The target is an HPr family phosphocarrier protein from Planctomycetia.

Target sequence: MSTSSMDQPSASRILRVLNPEGLHARAAMEVAKLLSGFEAKVYLVKGGNRVDGTDVLEILSLGAMQYQELIVEACGAQAVEAVEALAALLESSFFDESM

Starting minibinder: MSRLEFLEFILEAALRLFREVQRIEPGDPEKVELANDARIFAELAVRRIERYLREAGPDEAGEIRRLYLRIRRAAHQAYDYYRELLQ

Predicted structure:
Amino acid sequence: MSTSSMDQPSASRILRVLNPEGLHARAAMEVAKLLSGFEAKVYLVKGGNRVDGTDVLEILSLGAMQYQELIVEACGAQAVEAVEALAALLESSFFDESM
Amino acid sequence: MSRLEFLEFILEAALRLFREVQRIEPGDPEKVELANDARIFAELAVRRIERYLREAGPDEAGEIRRLYLRIRRAAHQAYDYYRELLQ
């Protein structure tokens, strides 16, 4: 049985957080809910910390504020879709109506 | 961020989220949804601090226990509020 190169994301992107309060508790809950709906393993990376994108408290621990960047890394059947959905959530004005 | 600072931060986040729920108009469908989120967040906070309390050395245990009692109270409040909204 062979093992191949592991932990290579099949989709990766740098995202800028545009919501005014950053990845606070409500935003972290929304991110986790969103990403849980995809058949993909998604990680968020900031400042040397890499966290599970479906773990609310770990997302919150990143401390991402407005205009700060994070790296999203995803692998799995829906990795591209997950990255695109997260980009739409974080780089849009979605908090004008839903937060 | 130290563990104690993080626990203080998540307690503040739980209390803020609960206050946001309370400001939503009765009958707004968002109120029930956010109340459930507040309940879930507070429960996650309780689980995290229980882990930290088990791992705490003697220098930290007292401070962490005080935060634990506050987070438990916040979780009970969020849970009770959510249940009342479901009636």
């Amino acid at each position: 049985m062979s093992t191949s190169s592991m932990d290579q994301p099949s989709a990766s992107r740098i995202l800028r957080v545009l919501n005014p309060e950053g990845l606070h508790a409500r935003a972290a809950m929304e991110v986790a809910k969103l990403l849980s709906g995809f058949e993909a393993k998604v990680y968020l990376v900031k400042g040397g910390n890499r966290v599970d994108g479906t773990d609310v408290l770990e997302i919150l621990s990143l401390g991402a504020m407005q205009y700060q960047e994070l790296i999203v890394e995803a692998c799995g059947a829906q990795a591209v879709e997950a990255v695109e959905a997260l980009a739409a959530l974080l780089e849009s004005s979605f908090f004008d109506e839903s937060m | 961020m130290s563990r104690l600072e993080f626990l203080e931060f998540i307690l503040e986040a739980a209390l803020r989220l609960f206050r946001e729920v309370q400001r939503i108009e009765p009958g707004d469908p968002e109120k029930v949804e956010l109340a459930n989120d507040a309940r879930i967040f507070a429960e996650l906070a309780v689980r995290r601090i229980e882990r930290y309390l088990r791992e705490a050395g003697p220098d930290e245990a007292g401070e962490i226990r005080r935060l634990y009692l506050r987070i438990r109270r916040a979780a009970h409040q969020a849970y009770d509020y959510y249940r009342e909204l479901l009636q």

All the structures and binding effects described here are computed, and however reasonable they look, none has been measured.

## Mutant 1

What happens when the binder's second helix receives E30W, F41W and L44F? The modelled interaction gets much weaker, and no reliable pose emerges. In the parent, the best design so far, Glu30 forms a salt bridge with the target's Arg26. Binder Phe41 lies against a hydrophobic patch of Ala25, Met29, Val56, Leu57 and Leu60, with binder Leu44 also touching Val56 and Leu57. Larger rings may crowd this patch, though no single mutation can be blamed.

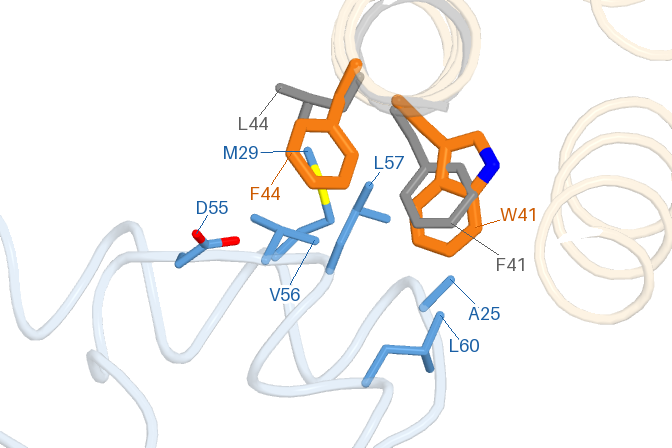
F41W and L44F are overlaid on the parent's pose near target Met29, Val56 and Leu57, with old side chains gray, new ones orange and target residues blue. The close-ups each come from a single predicted structure, whose polar contacts are dashed; the description keeps to bonds found in a majority of the models.

## Mutant 2

How does L44V fare alone? It underperforms badly in silico. The shorter valine still reaches the target's Leu57 but loses Val56. Salt bridges to target Glu21, Lys33 and Glu58 also disappear, while binder Arg48 pairs with Asp55 instead. Leucine's reach probably helps seat the whole helix.

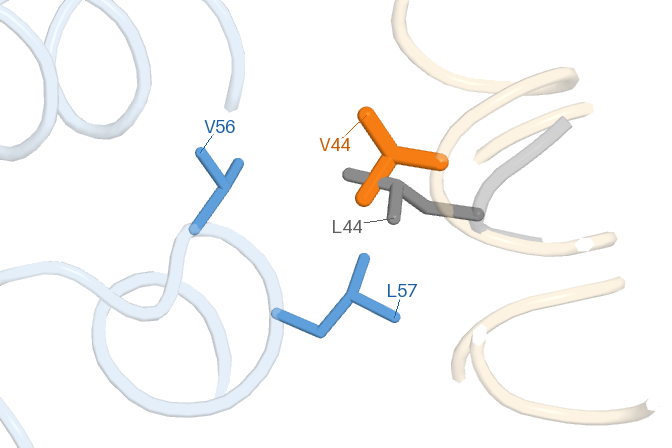
L44V is shown with target Val56 and Leu57.

## Mutant 3

What about F41P with R48K, both in the second helix? The pair is computed to be highly unfavorable, leaving the pose uncertain. Proline removes the Phe41 ring from the hydrophobic patch and tends to distort helices. Lysine keeps the charge of Arg48, which rests on target Leu57 and pairs with Glu58, so proline is the likelier culprit.

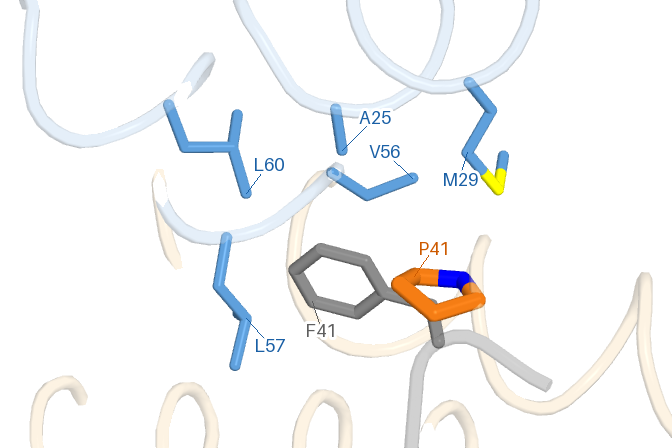
F41P is shown with target Ala25, Met29, Val56, Leu57 and Leu60.

## Mutant 4

Where do E30S and F41A lead? Again the modelled interaction gets far weaker, with no dependable pose. Serine cannot make the salt bridge to target Arg26, and alanine suits a helix but covers little of the surface beneath Phe41. Losing the ring may therefore be costly even without a proline.

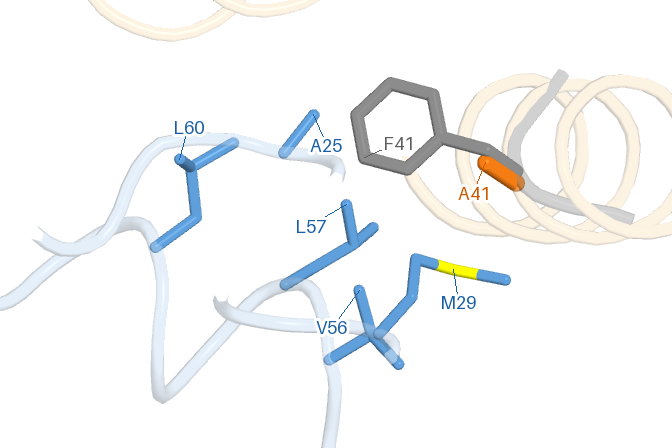
F41A is overlaid on the parent's pose beside target Ala25, Met29, Val56, Leu57 and Leu60.

## Mutant 5

What does F9L do in the binder's first helix? It outperforms the parent in silico and takes its place. Both side chains touch the target's Leu60, so the contacts do not explain the gain. The smaller leucine may simply fit better.

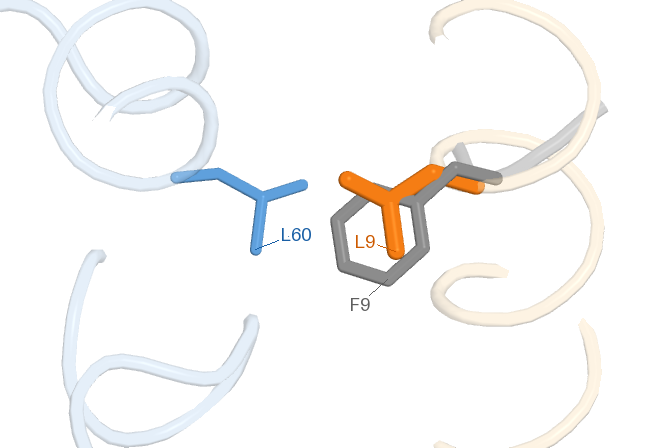
F9L is shown with target Leu60.

## Mutant 6

How does this parent respond to I10P, L44R and R48A? The combination is computed to be very unfavorable, and the binder cannot be placed reliably. All three original residues touch target Leu57. Proline may disrupt the first helix, Arg44 brings charge to a greasy surface, and Ala48 cannot pair with target Glu58. Any of these could contribute.

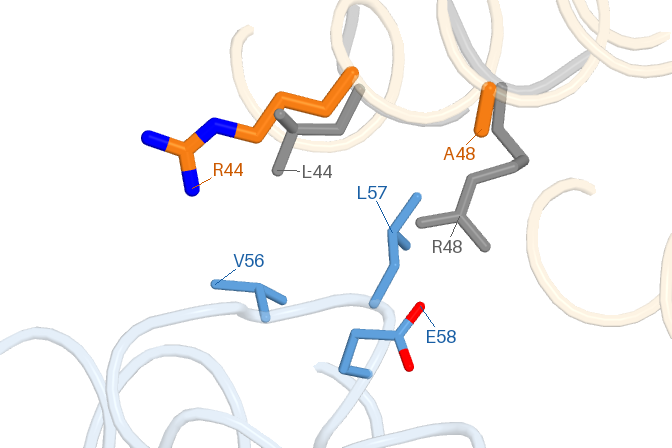
L44R and R48A are overlaid on the parent's pose near target Val56, Leu57 and Glu58.

## Mutant 7

What follows from E20R in the first helix, with E30G and I40L in the second? Predicted binding is about the same, so the parent stays. Binder Glu20 pairs with target Arg26 but sits near the like-charged Glu21. Arg20 instead pairs with Glu21, hydrogen-bonds to His24 and touches Glu97. Position 40 keeps its contact with target Met29, while position 30 has no steady partner before or after. Binder Arg48 gains a bridge to Asp55, but the Leu17 contact with Arg26 and the Asp37 bridge to Lys33 vanish. Gains and losses may cancel.

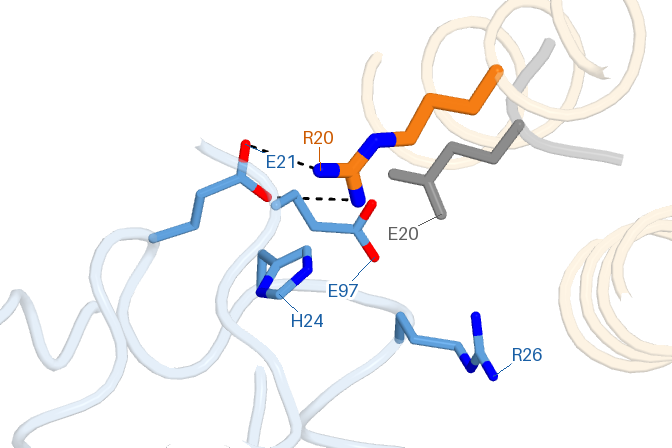
E20R is shown with target Glu21, His24, Arg26 and Glu97.

## Mutant 8

What is the effect of E30R alone? The modelled interaction hardly changes, and the mutation is not kept. Neither Glu30 in this parent nor Arg30 holds a steady contact with the target, which probably explains why reversing the charge matters so little.

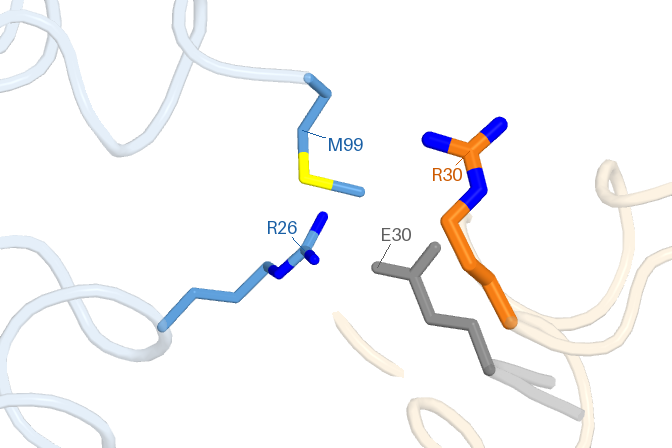
E30R is shown with target Arg26 and Met99.

## Mutant 9

How do E20H, L44M and R48L work together? They underperform the parent by a wide margin in silico. His20 gives up the bridge to target Arg26 and only grazes Met99. Met44 keeps Val56 but loses Leu57, while Leu48 keeps Leu57 but cannot pair with Glu58. Binder Ile10 and Leu17 also leave Leu57 and Arg26, respectively, suggesting a looser fit across both helices.

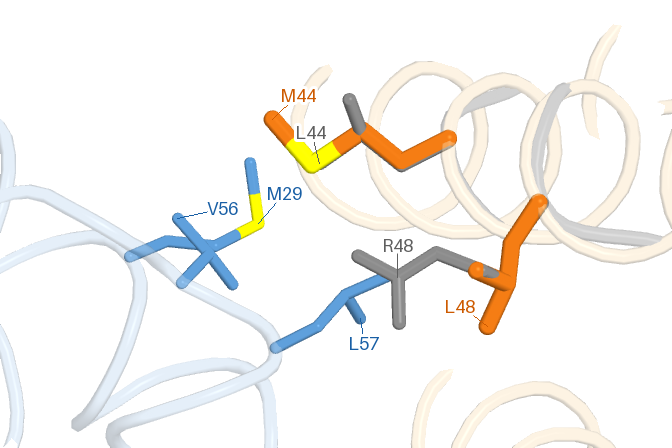
L44M and R48L are shown near target Met29, Val56 and Leu57, with the parent overlaid on the new pose.

## Mutant 10

What comes of F6E and E20Q in the first helix, plus L34K in the second? The modelled interaction gets substantially weaker. Binder Phe6 lies against target Leu57 and Ser61, whereas glutamate finds no lasting contact. Gln20 only brushes Arg26. Lys34 touches Arg26 as leucine did and pairs with the target's Glu30, but it brings two positive charges together. New contacts from binder Leu17 to Ala25 and Glu33 to Lys33 apparently cannot compensate.

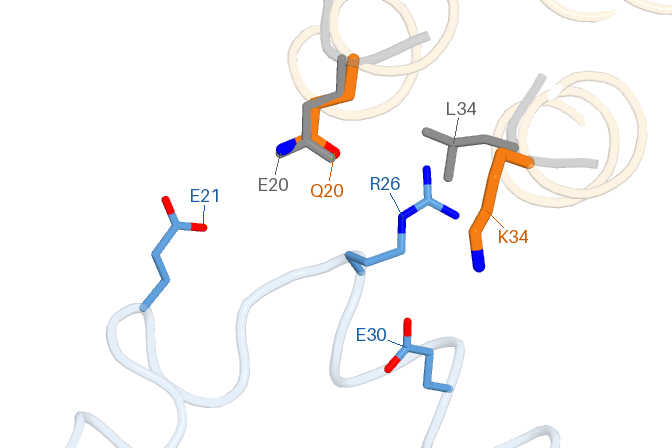
L34K and E20Q are shown with target Glu21, Arg26 and Glu30.

## Mutant 11

What if F41M is combined with L44M? The result is computed to be strongly unfavorable. Met44 retains target Val56 and Leu57, but Met41 keeps only Ala25 and Met29, letting go of Val56, Leu57 and Leu60. Binder Ala13 picks up some contact with Leu60. Hydrophobicity alone seems insufficient at position 41, where a flat ring spans more of the patch.

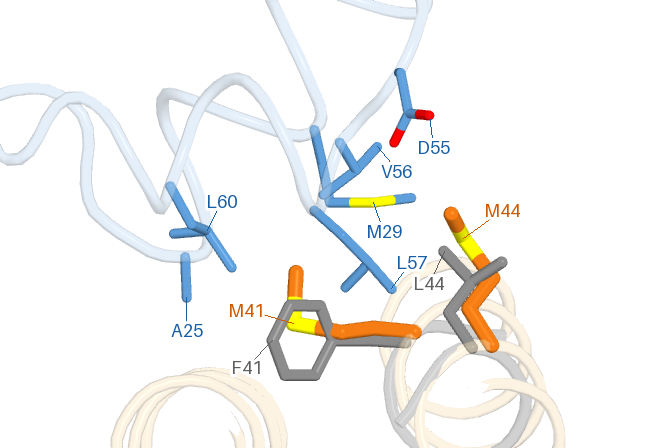
F41M and L44M are shown with target Ala25, Met29, Val56, Leu57 and Leu60.

## Mutant 12

How about M1S at the binder's tip, with E30S and D37F in the second helix? This mutant falls far below the parent in silico. Met1 only grazes target Ser61, and neither new serine has a steady partner. Phe37 keeps the contact Asp37 makes with target Met29 but loses its bridge to Lys33. Binder Ile40 also leaves Met29, and Leu44 leaves Val56, so the bulky ring may be displacing the helix.

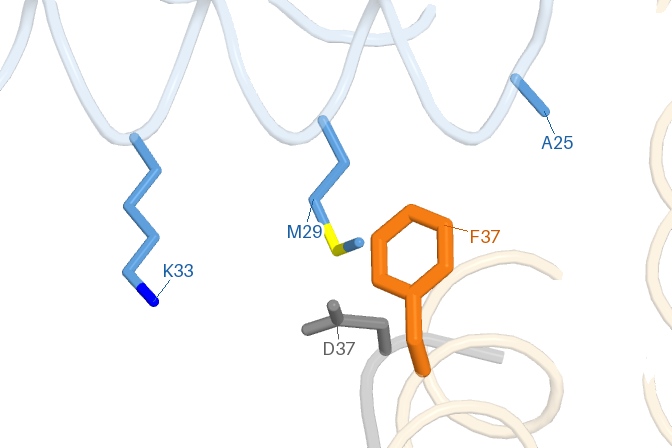
D37F is shown with target Ala25, Met29 and Lys33.

## Mutant 13

What do L9W and D37E bring? The modelled interaction gets a great deal weaker. Trp9 keeps target Leu60 and adds Ser61, but Glu37 loses Met29 and Lys33 and merely skims Ala25. Binder Arg48 gains a bridge to Asp55, while Arg16 loses Glu21, and Leu17 and Glu20 lose Arg26. Either larger side chain could be shifting the binder.

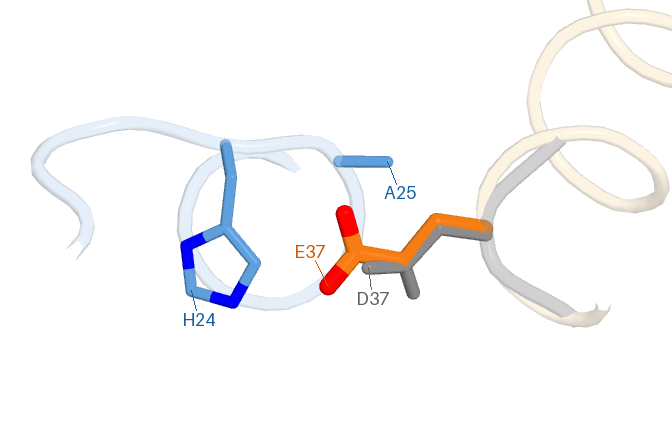
D37E is shown near target His24 and Ala25, with the parent overlaid on the new pose.

## Mutant 14

What results from A13E in the first helix and L34V in the second? The pair is computed to be favorable, and this mutant becomes the parent. Ala13 scarcely reaches target Ala25 and Leu60, whereas Glu13 rests against both and hydrogen-bonds to the Ala25 backbone. Ala25 begins a helix, where exposed backbone NH groups often welcome a carboxylate. Val34 keeps the contact with target Arg26, and binder Asp37 switches its bridge from Lys33 to Arg26. The hydrogen bond is a plausible source of the gain, though neither mutation is tested alone.

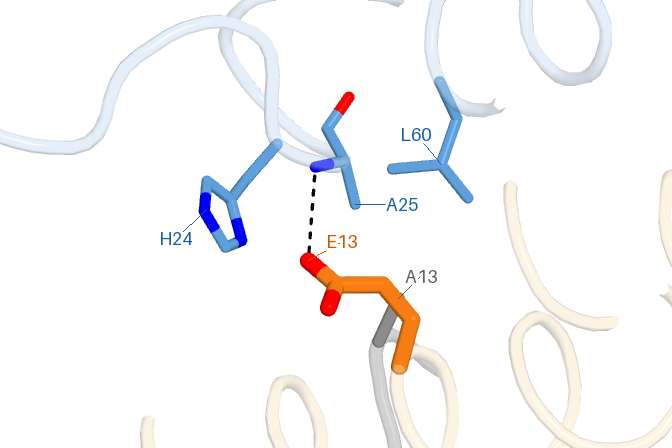
A13E is shown with target His24, Ala25 and Leu60.

## Mutant 15

How do F6L and E13I affect the first helix's role? The mutant underperforms severely in silico, with no trustworthy pose. Leucine replaces the ring that lies on target Leu57 and Ser61, and isoleucine's side chain cannot hydrogen-bond to Ala25. Either loss may matter, as may isoleucine's branched bulk.

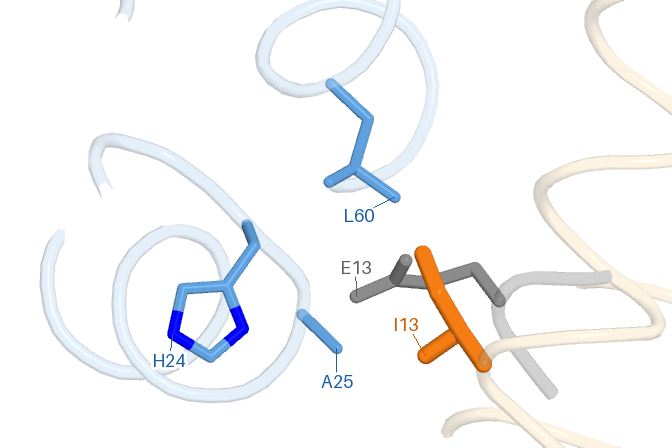
E13I is shown with target His24, Ala25 and Leu60.

## Mutant 16

What happens with L17F, A45G and E60Q, one in each binder helix? The modelled interaction gets stronger, and all three are carried forward. Leu17 touches target Arg26, while Phe17 spreads across Ala25, Arg26 and Met29. Binder position 45 still only grazes Leu57, and position 60 still has no steady contact. Binder Arg16 now leans on His24, and both Glu33 and Asp37 pair with Lys33, Asp37 giving up Arg26. The ring's wider coverage is the likeliest explanation, although its effect is not isolated.

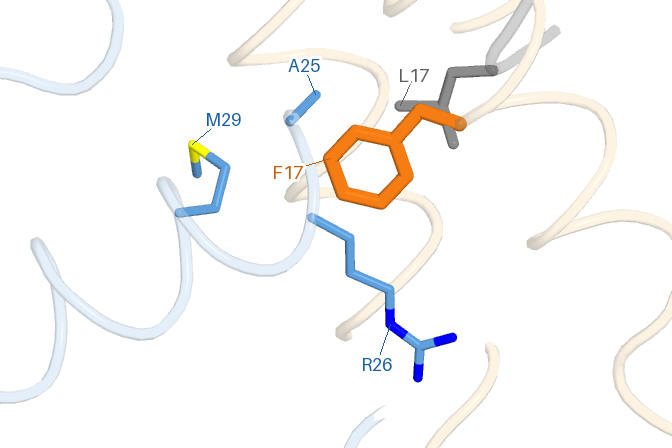
L17F is shown with target Ala25, Arg26 and Met29.

## Mutant 17

What does R16Y do in the first helix? It roughly matches the parent in silico and is not kept. Arg16 pairs with target Glu21 and leans on His24. Tyr16 loses His24 but lies against Glu21 and hydrogen-bonds to it, which appears to be an even trade.

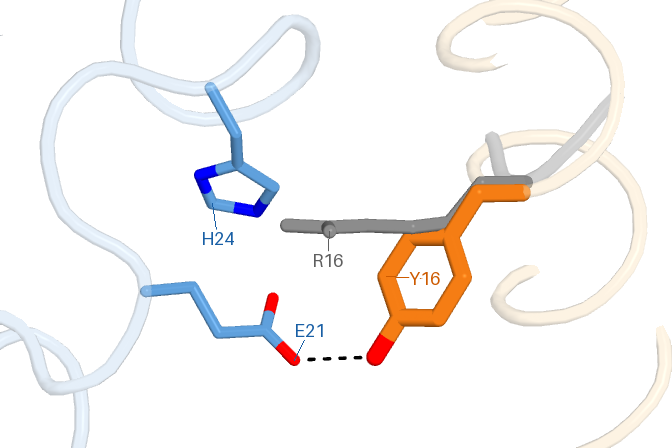
R16Y is shown with target Glu21 and His24.

## The design and its target

The best design is mutant 16, which carries F9L, A13E, L17F, L34V, A45G and E60Q. It far outperforms the starting binder in silico, and its interface is predicted with confidence.

Final sequence: MSRLEFLELILEEALRFFREVQRIEPGDPEKVEVANDARIFAELGVRRIERYLREAGPDQAGEIRRLYLRIRRAAHQAYDYYRELLQ

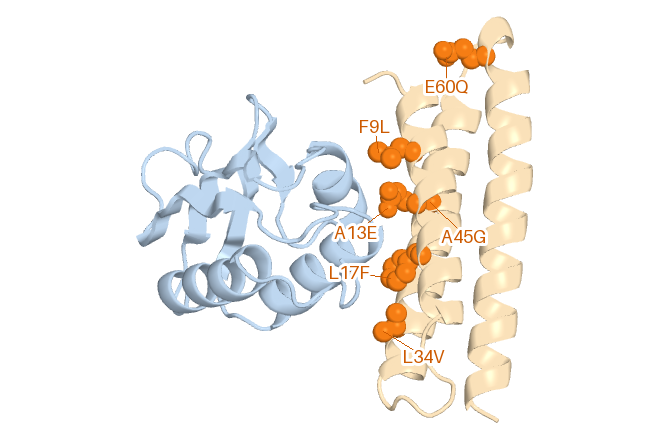
The final complex shows the target in pale blue, the binder in pale orange and side chains that differ from the start as orange spheres.

The predictions favor close hydrophobic coverage of the target's Ala25, Met29, Val56, Leu57 and Leu60. Binder Phe41 spans this patch, and Leu44 adjoins it on Val56 and Leu57. Every mutant that changes either fares much worse, although only L44V is tested alone. Around them, the models favor rings at binder positions 6 and 17, leucine at 9, and aliphatic side chains at 10, 34 and 40.

At the rim, the predictions favor matched polar partners: binder Glu13 for the backbone of target Ala25, arginine or tyrosine at 16 for Glu21, Glu33 and the short Asp37 for Lys33, and Arg48 for Glu58. Binder position 30 appears tolerant. The predictions argue against prolines in the contacting helices, charges on the hydrophobic patch, larger residues at 37, and shrinking or enlarging Phe41 and Leu44.